Target: Peptidase inhibitor family I36, from Microbacteriaceae.

Target sequence: MTALGASAASAAGPAVAPPPAAAAGESCWYAVDTGQSLCVTTGEDLVAAVAEEKGVLLIIPNGETVSGRKVDARREAALAPAGLLASTAVSTIYDDNNYGGGSYTMSVSSGSCATTAFGFTDIGPLGWYNRVSSFKSYGGCKTALFSSTNYGGSTTGYSTSLSSVGSMNDLAKSWRVSG

Starting nanobody, numbered sequentially along the chain: QVQLQESGGGLVQAGGSLTLSCAVSGLILGITAMGWFRQAPGKEREFVAAIELIGGNTYYTDSVKGRFTISRDNAKNTVFLQMNSLKPEDTAVYYCAARNEVTPDSYGLRSLYAYWGQGTQVTVSS

Predicted starting complex, target first:
Amino acid sequence: MTALGASAASAAGPAVAPPPAAAAGESCWYAVDTGQSLCVTTGEDLVAAVAEEKGVLLIIPNGETVSGRKVDARREAALAPAGLLASTAVSTIYDDNNYGGGSYTMSVSSGSCATTAFGFTDIGPLGWYNRVSSFKSYGGCKTALFSSTNYGGSTTGYSTSLSSVGSMNDLAKSWRVSG
Amino acid sequence: QVQLQESGGGLVQAGGSLTLSCAVSGLILGITAMGWFRQAPGKEREFVAAIELIGGNTYYTDSVKGRFTISRDNAKNTVFLQMNSLKPEDTAVYYCAARNEVTPDSYGLRSLYAYWGQGTQVTVSS
């Protein structure tokens, strides 16, 4: 049997680790350009956990709530002097309406939505098929969800945030972020 | 706009080696990866190799692993494909391509590449 995983089977093996699958009640972070990741129980301090466990300062622009905890700019500033490498959040998807429940946060260590799009052509391996009910975007980014893989099918269109994805509820299979 | 220019194609005997180059010019802000695709007569264009411009991660189709190496010149916006141990089935027009997206779960999907060169012919004689 020579079948490898769907989209990446022919690659020489990525230097970037694949994203972790999230269980219900987890909030996960994945840096799309480095492959670093961490999952915590929803409600725990994701930014502190990422700094402690991975040596990365996860920046959440505008003090938005991530993983059920509002990120405080004073706390981000307190962590910055430790010499941590930064990764900036671009989008978070949520299990429940109004940015509730489990979550998955995509971040980048370089670049921005001003010039680059980011995404997953298939959110099944993340454990997120048909789970997204709301989303946020950060730092000038906008997020779209799609009902088919590879950014196909029906779409929410691009928005900075949606407290409810409406008719796309329980349909999302891919997730794209751009400016 | 982004423009891609391939060079280095030609005729080579089986078992031989060839290096392709792809120069990128124009507005290059936001380009995140470069790749090579190839198209043999009567076949669809297929993925060969890609390199991410941030981090330098590389990806290859199975039929070229161990024989082809993609690399870049950090001082220039130039990407290379070193092709060793060439076989007649490597005969194709080779296209350089670039994308301005980061999609860690899909590197060989042709539709994610927005910019393409004109192609360079590689012919491997038996």
């Amino acid at each position: 049997m020579t079948a490898l995983g769907a989209s990446a089977a022919s690659a020489a093996g990525p230097a970037v680790a694949p994203p972790p699958a999230a269980a219900a009640g987890e909030s996960c972070w994945y840096a799309v350009d480095t492959g670093q990741s961490l999952c915590v129980t929803t409600g725990e301090d994701l930014v502190a956990a990422v700094a402690e466990e991975k040596g990365v300062l996860l920046i959440i622009p505008n003090g938005e709530t991530v993983s059920g905890r509002k990120v405080d700019a004073r706390r981000e500033a307190a962590l910055a002097p430790a010499g941590l490498l930064a990764s900036t959040a671009v989008s978070t998807i949520y299990d429940d309406n109004n940015y509730g429940g489990g979550s998955y946060t995509m971040s980048v260590s370089s670049g921005s939505c001003a010039t680059t799009a980011f995404g997953f052509t298939d959110i099944g391996p993340l454990g997120w098929y048909n789970r997204v009910s709301s989303f946020k975007s950060y730092g000038g980014c906008k997020t779209a969800l799609f009902s088919s893989t590879n950014y196909g099918g029906s779409t929410t269109g691009y928005s900075t945030s949606l407290s409810s994805v409406g008719s796309m509820n329980d349909l999302a299979k891919s997730w794209r972020v751009s400016g | 706009q982004v423009q891609l220019q391939e060079s280095g194609g030609g005729l080579v005997q089986a078992g031989g080696s060839l290096t392709l180059s792809c120069a990128v010019s124009g507005l290059i802000l936001g380009i995140t990866a470069m790749g090579w695709f190839r198209q043999a007569p009567g076949k669809e264009r297929e993925f060969v190799a890609a390199i991410e411009l941030i981090g330098g991660n590389t990806y290859y189709t199975d039929s070229v692993k161990g024989r082809f190496t993609i690399s870049r010149d950090n001082a220039k916006n130039t990407v290379f494909l070193q092709m060793n141990s060439l076989k007649p089935e490597d005969t194709a027009v080779y296209y350089c391509a670039a994308r301005n997206e980061v999609t860690p779960d899909s590197y060989g999907l042709r539709s994610l590449y927005a910019y393409w060169g004109q192609g360079t012919q590689v012919t491997v004689s038996s």

Every structure and outcome described here was computed by a structure prediction model, and none has been tested by experiment.

The complex formed by the target and the binder bearing S106A and L109F was predicted to be much looser than with the template, here the starting nanobody, which was therefore kept. Both residues lie in CDR3. In the template, Ser106 only grazed target Thr121, while Leu109 packed against target Asn150. The model settled on no reliable placement for the variant, so its new contacts could not be read. Phenylalanine is bulkier than leucine and may have fitted poorly at position 109, but the two substitutions were not separated.

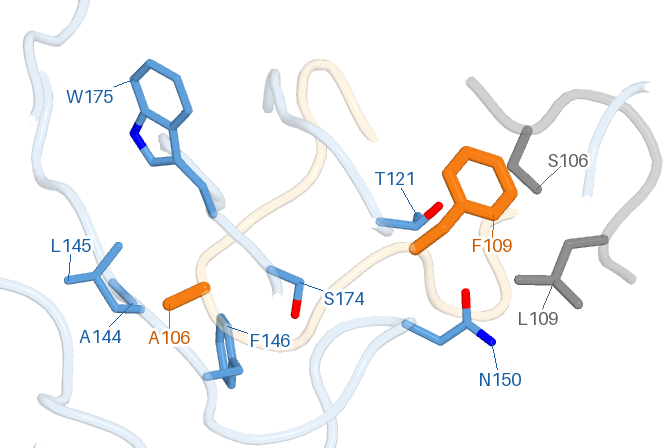
Close-up of S106A and L109F, with the variant laid onto the earlier design's pose, the old side chains in gray, the new ones in orange and target residues including Thr121 and Asn150 in blue. Throughout, dashed lines are the polar contacts of just the one model drawn; the description keeps to bonds found in a majority of the models.

Under Y59K and T103V, predicted affinity for the target went down, and the template was retained. Tyr59, in CDR2, had packed against target Ala11 and Pro14; Lys59 kept no lasting contact. Thr103, in CDR3, had packed against target Gly119 and Tyr151, whereas Val103 touched these and Thr121 only lightly. The binder also shifted on the target. Replacing an aromatic ring with a charged chain beside alanine and proline probably cost nonpolar packing, although the share of each substitution is unknown.

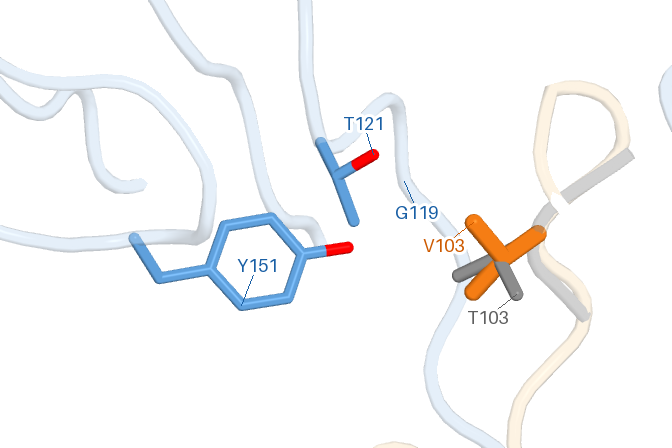
Close-up of T103V, with target Gly119, Thr121 and Tyr151.

Taken together, the CDR3 substitutions N100T, P104Y, S106Y and L112T appeared in the predictions to disfavor binding strongly, and the template stayed in place. Asn100 had paired with target Ala117 backbone to backbone. Pro104 had packed among target Tyr30, Val32 and Phe120, Ser106 had brushed Thr121, and Leu112 had rested on Tyr151. The variant's pose was too uncertain to show what replaced these contacts. Threonine offers less nonpolar surface than leucine, which may have weakened the packing at position 112, but four simultaneous changes leave the main cause open.

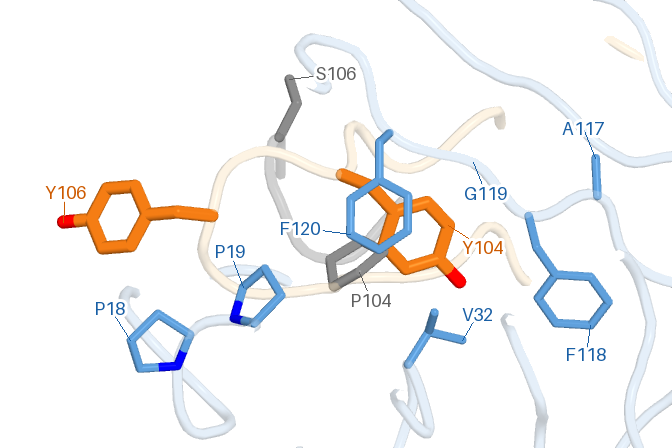
Close-up of P104Y and S106Y, with target residues including Val32, Ala117, Gly119 and Phe120.

Predicted binding verdict for G30I and L109Q in the binder: worsened, with the template unchanged. Gly30, in CDR1, had made slight contact with target Thr115 and Thr116, and Leu109, in CDR3, had packed against Asn150. Neither new side chain could be placed dependably. Glutamine is polar where leucine is nonpolar, so it may have packed less well at position 109; the effect of isoleucine at position 30 could not be isolated.

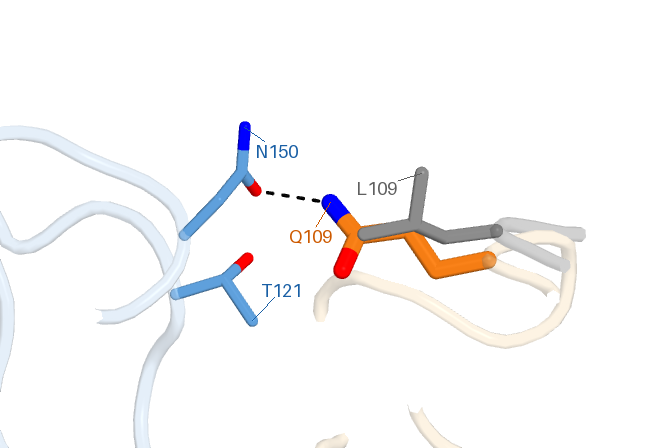
Close-up of L109Q, with target Thr121 and Asn150.

The pair T32L and N100I was likely, relative to the template, strongly detrimental to binding the target, and it was not carried forward. Thr32, in CDR1, had packed against target Thr116. Asn100, in CDR3, had bonded to Ala117 through its backbone rather than its side chain. The new arrangement was unresolved. Because a change of side chain need not remove a backbone bond, the template's contacts do not explain the size of this loss.

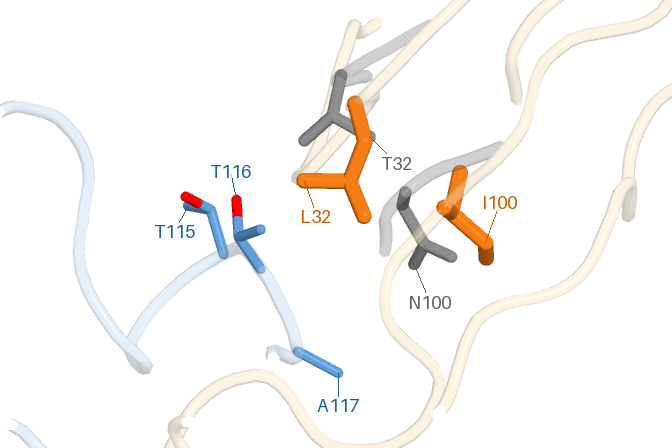
Close-up of T32L and N100I, with the variant laid onto the earlier design's pose beside target Thr115, Thr116 and Ala117.

The complex formed by the target and the binder bearing G30K, I54T, E101L and T103Y was predicted to be much looser than with the template, which remained the basis for further changes. Gly30 in CDR1 and Ile54 in CDR2 had touched the target only lightly, at Thr115 and Thr116 and at Ser110, respectively. In CDR3, Thr103 had packed against Gly119 and Tyr151, while Glu101 had packed against Ala117 and formed a salt bridge with target Arg176. Uncharged leucine cannot form that salt bridge, a likely contributor to the loss, though not an isolated one. The variant's own contacts remained unclear.

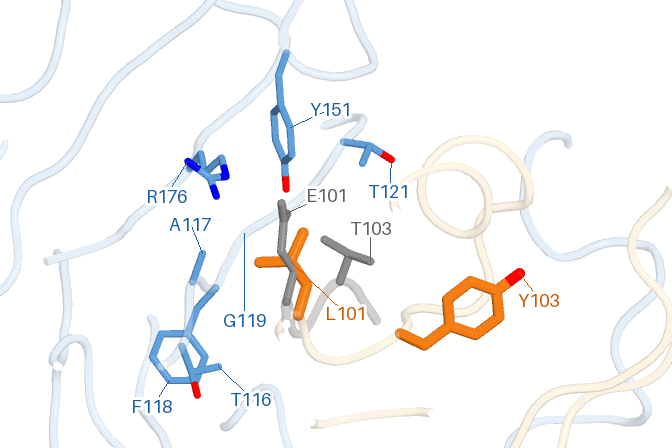
Close-up of E101L and T103Y, with the variant laid onto the earlier design's pose and target residues including Ala117, Tyr151 and Arg176.

Under L29Y and S106Y, predicted affinity for the target went down sharply, and the template was kept. Leu29, in CDR1, had packed against target Thr115; Ser106, in CDR3, had barely reached Thr121. No trustworthy pose emerged for either tyrosine. Tyrosine is far larger than serine, so crowding at position 106 is possible, but L29Y could equally have been responsible.

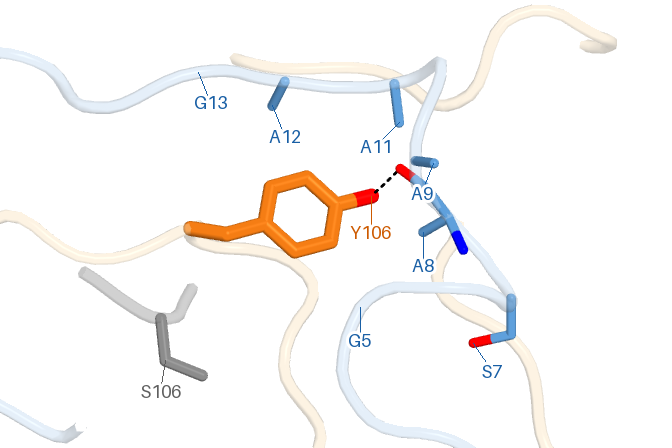
Close-up of S106Y, with target residues including Ser7, Ala11, Ala12 and Gly13.

Taken together, G30Y, E52I, N57D and L109Y appeared in the predictions to disfavor binding strongly, leaving the template as it was. Gly30, in CDR1, had lightly met target Thr115 and Thr116. In CDR2, Glu52 had grazed Val16 and Asn57 had packed against Ala15; in CDR3, Leu109 had packed against Asn150. The variant's placement was not reliable enough to compare. Aspartate brings a negative charge to a position facing nonpolar alanine, which may have been unfavorable, but the contributions of the four substitutions cannot be divided.

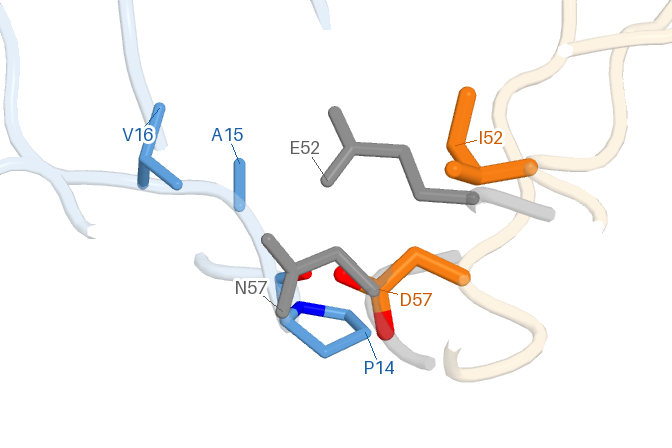
Close-up of E52I and N57D, with target Pro14, Ala15 and Val16.

Predicted binding verdict for T32Q and L109I in the binder: much worsened, so the template was retained. Thr32, in CDR1, had packed against target Thr116, and Leu109, in CDR3, against Asn150. The contacts of the replacements could not be determined. Isoleucine is as nonpolar as leucine but branches differently, so side-chain shape may matter at position 109. T32Q remains an equally possible cause.

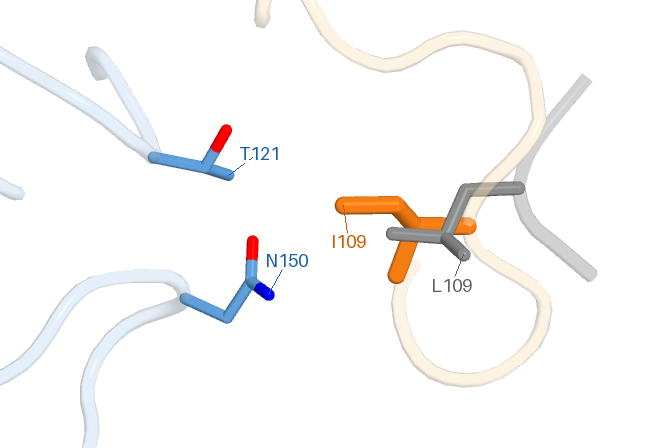
Close-up of L109I, with target Thr121 and Asn150.

The pair G55L and N100R was likely, relative to the template, strongly beneficial for binding the target, and this variant became the new template. Gly55, in CDR2, had made no lasting contact; Leu55 lightly touched target Asp33 and Thr34. In CDR3, Arg100 preserved the backbone-to-backbone bond with Ala117 that Asn100 had made. Glu101 lost its packing against Ala117. Leucine supplies side-chain surface that glycine lacks, which may have helped, but such modest contact changes do not account for so large a predicted gain.

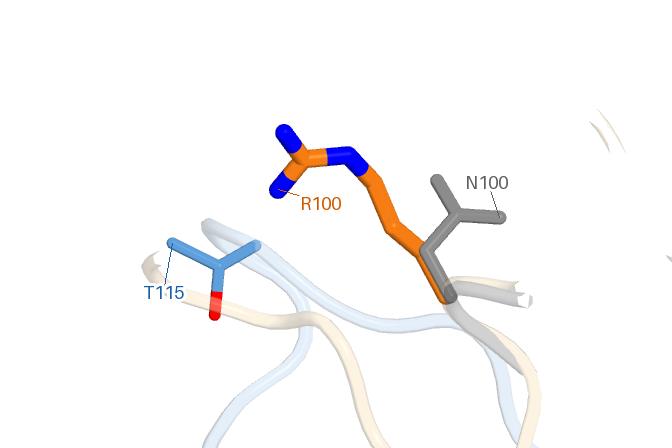
Close-up of N100R, with target Thr115.

The complex formed by the target and the binder bearing L55K and E101N was predicted to be much looser than with the template, and the substitutions were dropped. Leu55, in CDR2, had lightly touched target Asp33 and Thr34, and Glu101, in CDR3, had held its salt bridge with Arg176. The variant gave no dependable pose. Asparagine carries no charge and so cannot replace glutamate in that salt bridge, a probable part of the loss. Lysine at position 55 brought no evident rescue, despite the nearby acidic Asp33.

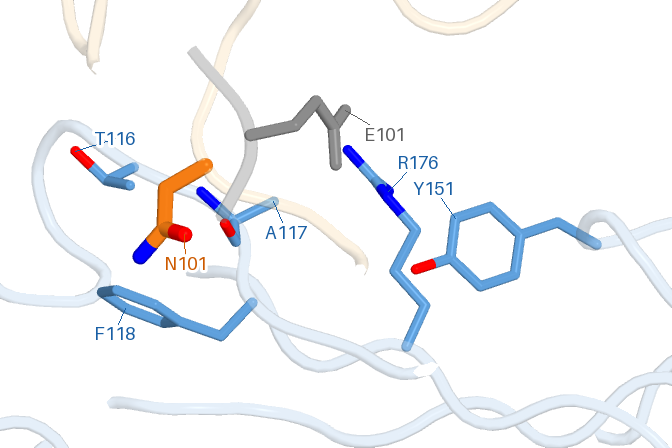
Close-up of E101N, with the variant laid onto the earlier design's pose and target residues including Ala117, Tyr151 and Arg176.

Under I28T and I54S, predicted affinity for the target went down sharply, and the template was kept. Ile28, in CDR1, had no steady contact with the target, and Ile54, in CDR2, only grazed Ser110. The altered complex could not be placed with confidence. Both substitutions exchanged a nonpolar side chain for a smaller polar one, but the contacts offer no clear reason for such a large loss.

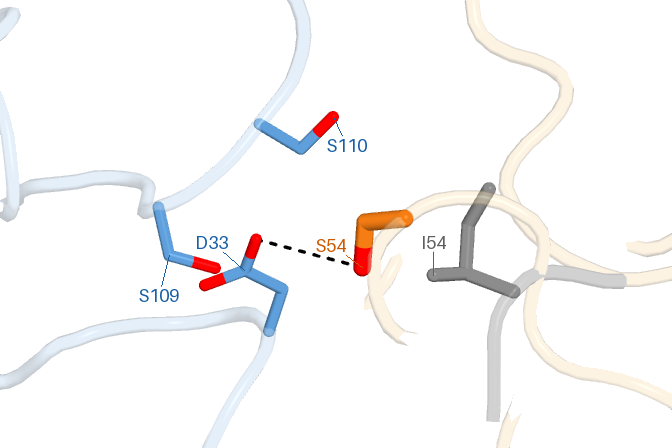
Close-up of I54S, with target Asp33, Ser109 and Ser110.

Taken together, I54S, R99M, V102Y and R110E appeared in the predictions to favor binding, and the variant became the template. In CDR2, Ile54 had barely met Ser110, whereas Ser54 packed against target Asp33 and its side chain hydrogen-bonded to the Asp33 backbone. In CDR3, Val102 had packed against Val32 and Phe118; Tyr102 kept both contacts, added Asp33 and Thr116, and retained the backbone bonds with Ala117 and Gly119. Residues 99 and 110, also in CDR3, had no steady target contact before or after. Tyrosine's larger aromatic side chain probably allowed the broader packing, although the gain belongs to the combination.

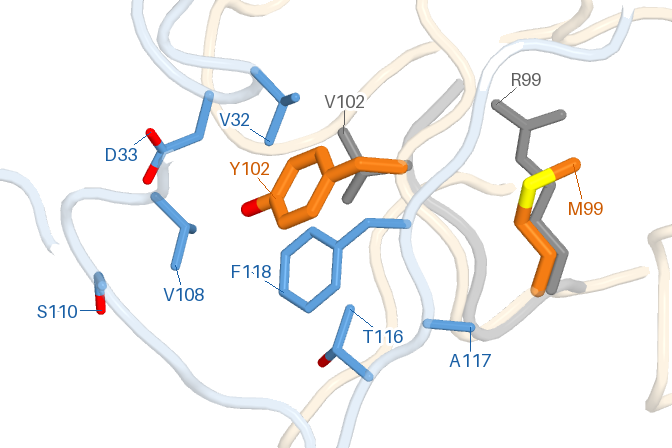
Close-up of R99M and V102Y, with target residues including Val32, Asp33, Thr116 and Phe118.

Predicted binding verdict for S54H and T103H in the binder: worsened, with the template unchanged. In CDR2, His54 still packed against target Asp33 but lost the hydrogen bond Ser54 had made to its backbone. In CDR3, Thr103 had made only light contacts, while His103 packed against Tyr151 and hydrogen-bonded to it. The binder shifted, however: Leu29 left Thr115, Leu55 left Asp33, and the backbone of Arg100 exchanged its bond with Ala117 for one to Thr116. Histidine is larger than either residue it replaced, so the local gain may have come at the expense of the surrounding fit.

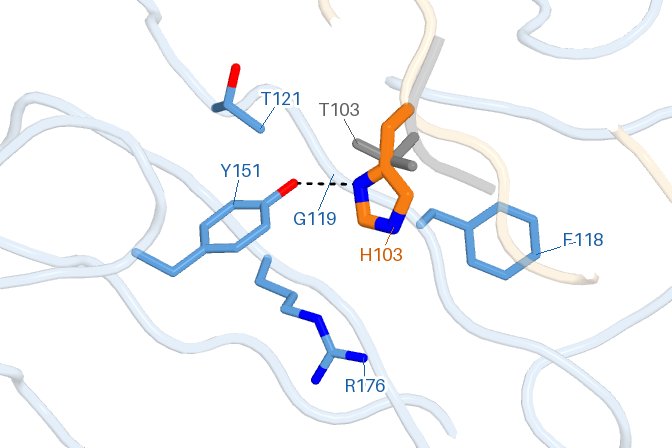
Close-up of T103H, with target residues including Gly119, Thr121 and Tyr151.

The CDR3 pair T103V and S106G was likely, relative to the template, beneficial for binding the target, and it was carried forward as the new template. Val103 made the same light contacts with target Gly119, Thr121 and Tyr151 as Thr103 had. Gly106 only brushed Thr121, against which Ser106 had packed. Nearby, Glu101 gained packing against Tyr151. That added contact may have contributed, but the contacts do not show which substitution mattered more.

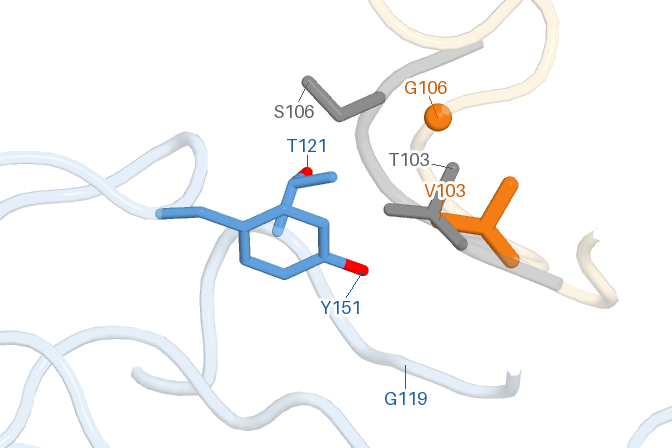
Close-up of T103V and S106G, with target Gly119, Thr121 and Tyr151.

The complex formed by the target and the binder bearing N57I and T58S was predicted to be about as tight as with the template, which was kept. Both positions lie in CDR2. Ile57 packed against target Val16, as Asn57 had. Thr58 had lightly touched Gly13, and Ser58 lost that contact. Preservation of the Val16 packing probably explains why so little changed.

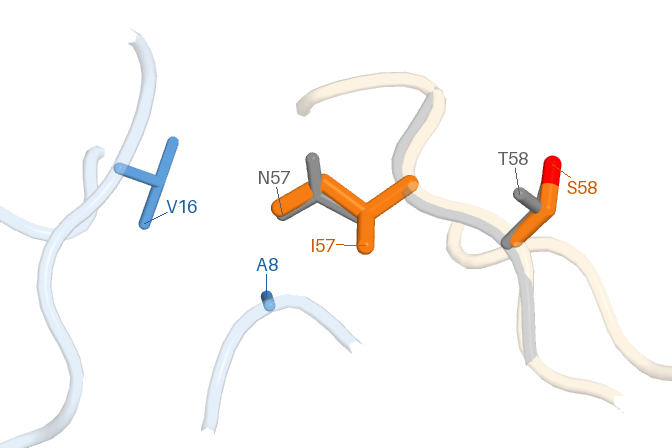
Close-up of N57I and T58S, with the old binder laid onto the new pose beside target Ala8 and Val16.

Under N57Q, E101N, Y102V and D105M, predicted affinity for the target went down sharply, and the template was retained. Asn57, in CDR2, had packed against target Val16. The other three lie in CDR3: Glu101 had bridged to Arg176 and hydrogen-bonded to Tyr151, Tyr102 had packed broadly around Val32 and Phe118, and Asp105 had hydrogen-bonded to Thr121 and the backbone of Asp122. The variant's pose was unresolved. E101N and D105M both removed negative charge, and methionine cannot reproduce aspartate's hydrogen bonds, so lost polar contacts are a plausible, though unseparated, cause.

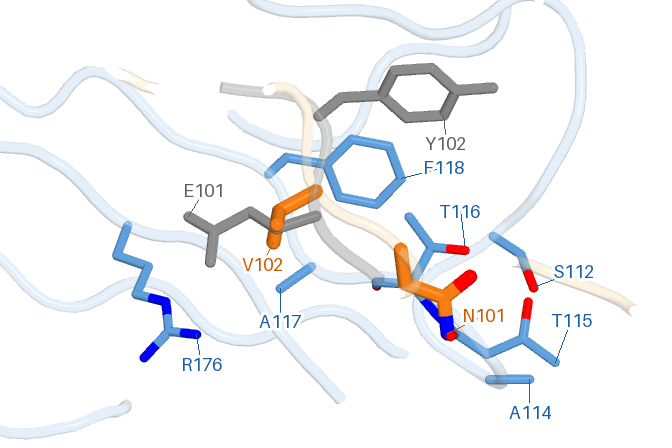
Close-up of E101N and Y102V, with the variant laid onto the earlier design's pose and target residues including Thr116, Ala117, Phe118 and Arg176.

The best design overall was thus the template carrying I54S, G55L, R99M, N100R, V102Y, T103V, S106G and R110E, predicted to bind far better than the starting nanobody.

Final nanobody sequence: QVQLQESGGGLVQAGGSLTLSCAVSGLILGITAMGWFRQAPGKEREFVAAIELSLGNTYYTDSVKGRFTISRDNAKNTVFLQMNSLKPEDTAVYYCAAMREYVPDGYGLESLYAYWGQGTQVTVSS

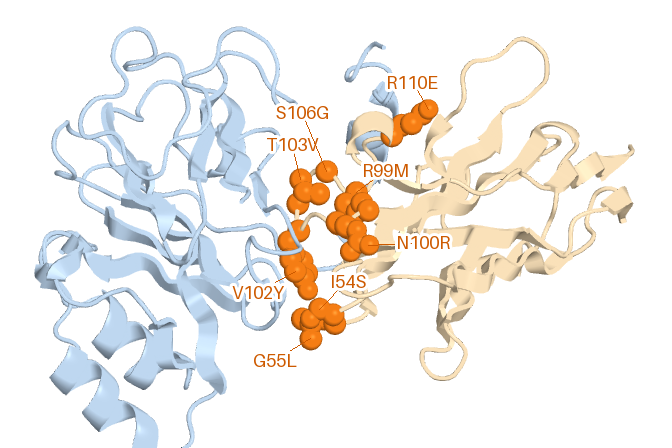
The whole final complex, with the target in pale blue, the binder in pale orange and the side chains that differ from the start as orange spheres.

The predictions favored a binder whose CDR3 carried most of the interface. Position 101 called for a negatively charged side chain facing target Arg176: every variant with leucine or asparagine there fared much worse, though always alongside other changes. Aspartate at position 105 supplied hydrogen bonds around target Thr121 and Asp122, and its one replacement, by methionine, accompanied a large loss. At position 102, a broad aromatic side chain suited the surface around target Val32 and Phe118, while Pro104 added nonpolar packing nearby.

Leucine was the safest predicted choice at position 109, since phenylalanine, glutamine, tyrosine and isoleucine all appeared in weaker variants, none tested alone. Position 100 held the target mainly through its backbone; arginine accompanied a large gain, threonine and isoleucine large losses. Small residues looked preferable at position 106, where tyrosine appeared only in losing combinations, but alanine did too, so size alone is not a sufficient rule. Valine at position 103 featured in both a loss and a gain, showing its dependence on context.

In CDR2, serine at position 54 could bond to the Asp33 backbone, yet it also appeared in one poor variant. Leucine at position 55 looked better than lysine, and position 57 tolerated isoleucine while packing against Val16. In CDR1, the predictions favored leaving Gly30, Leu29 and Thr32 unchanged. Above all, they advised against giving up the charged contacts of CDR3 or adding bulk that might shift the whole binder.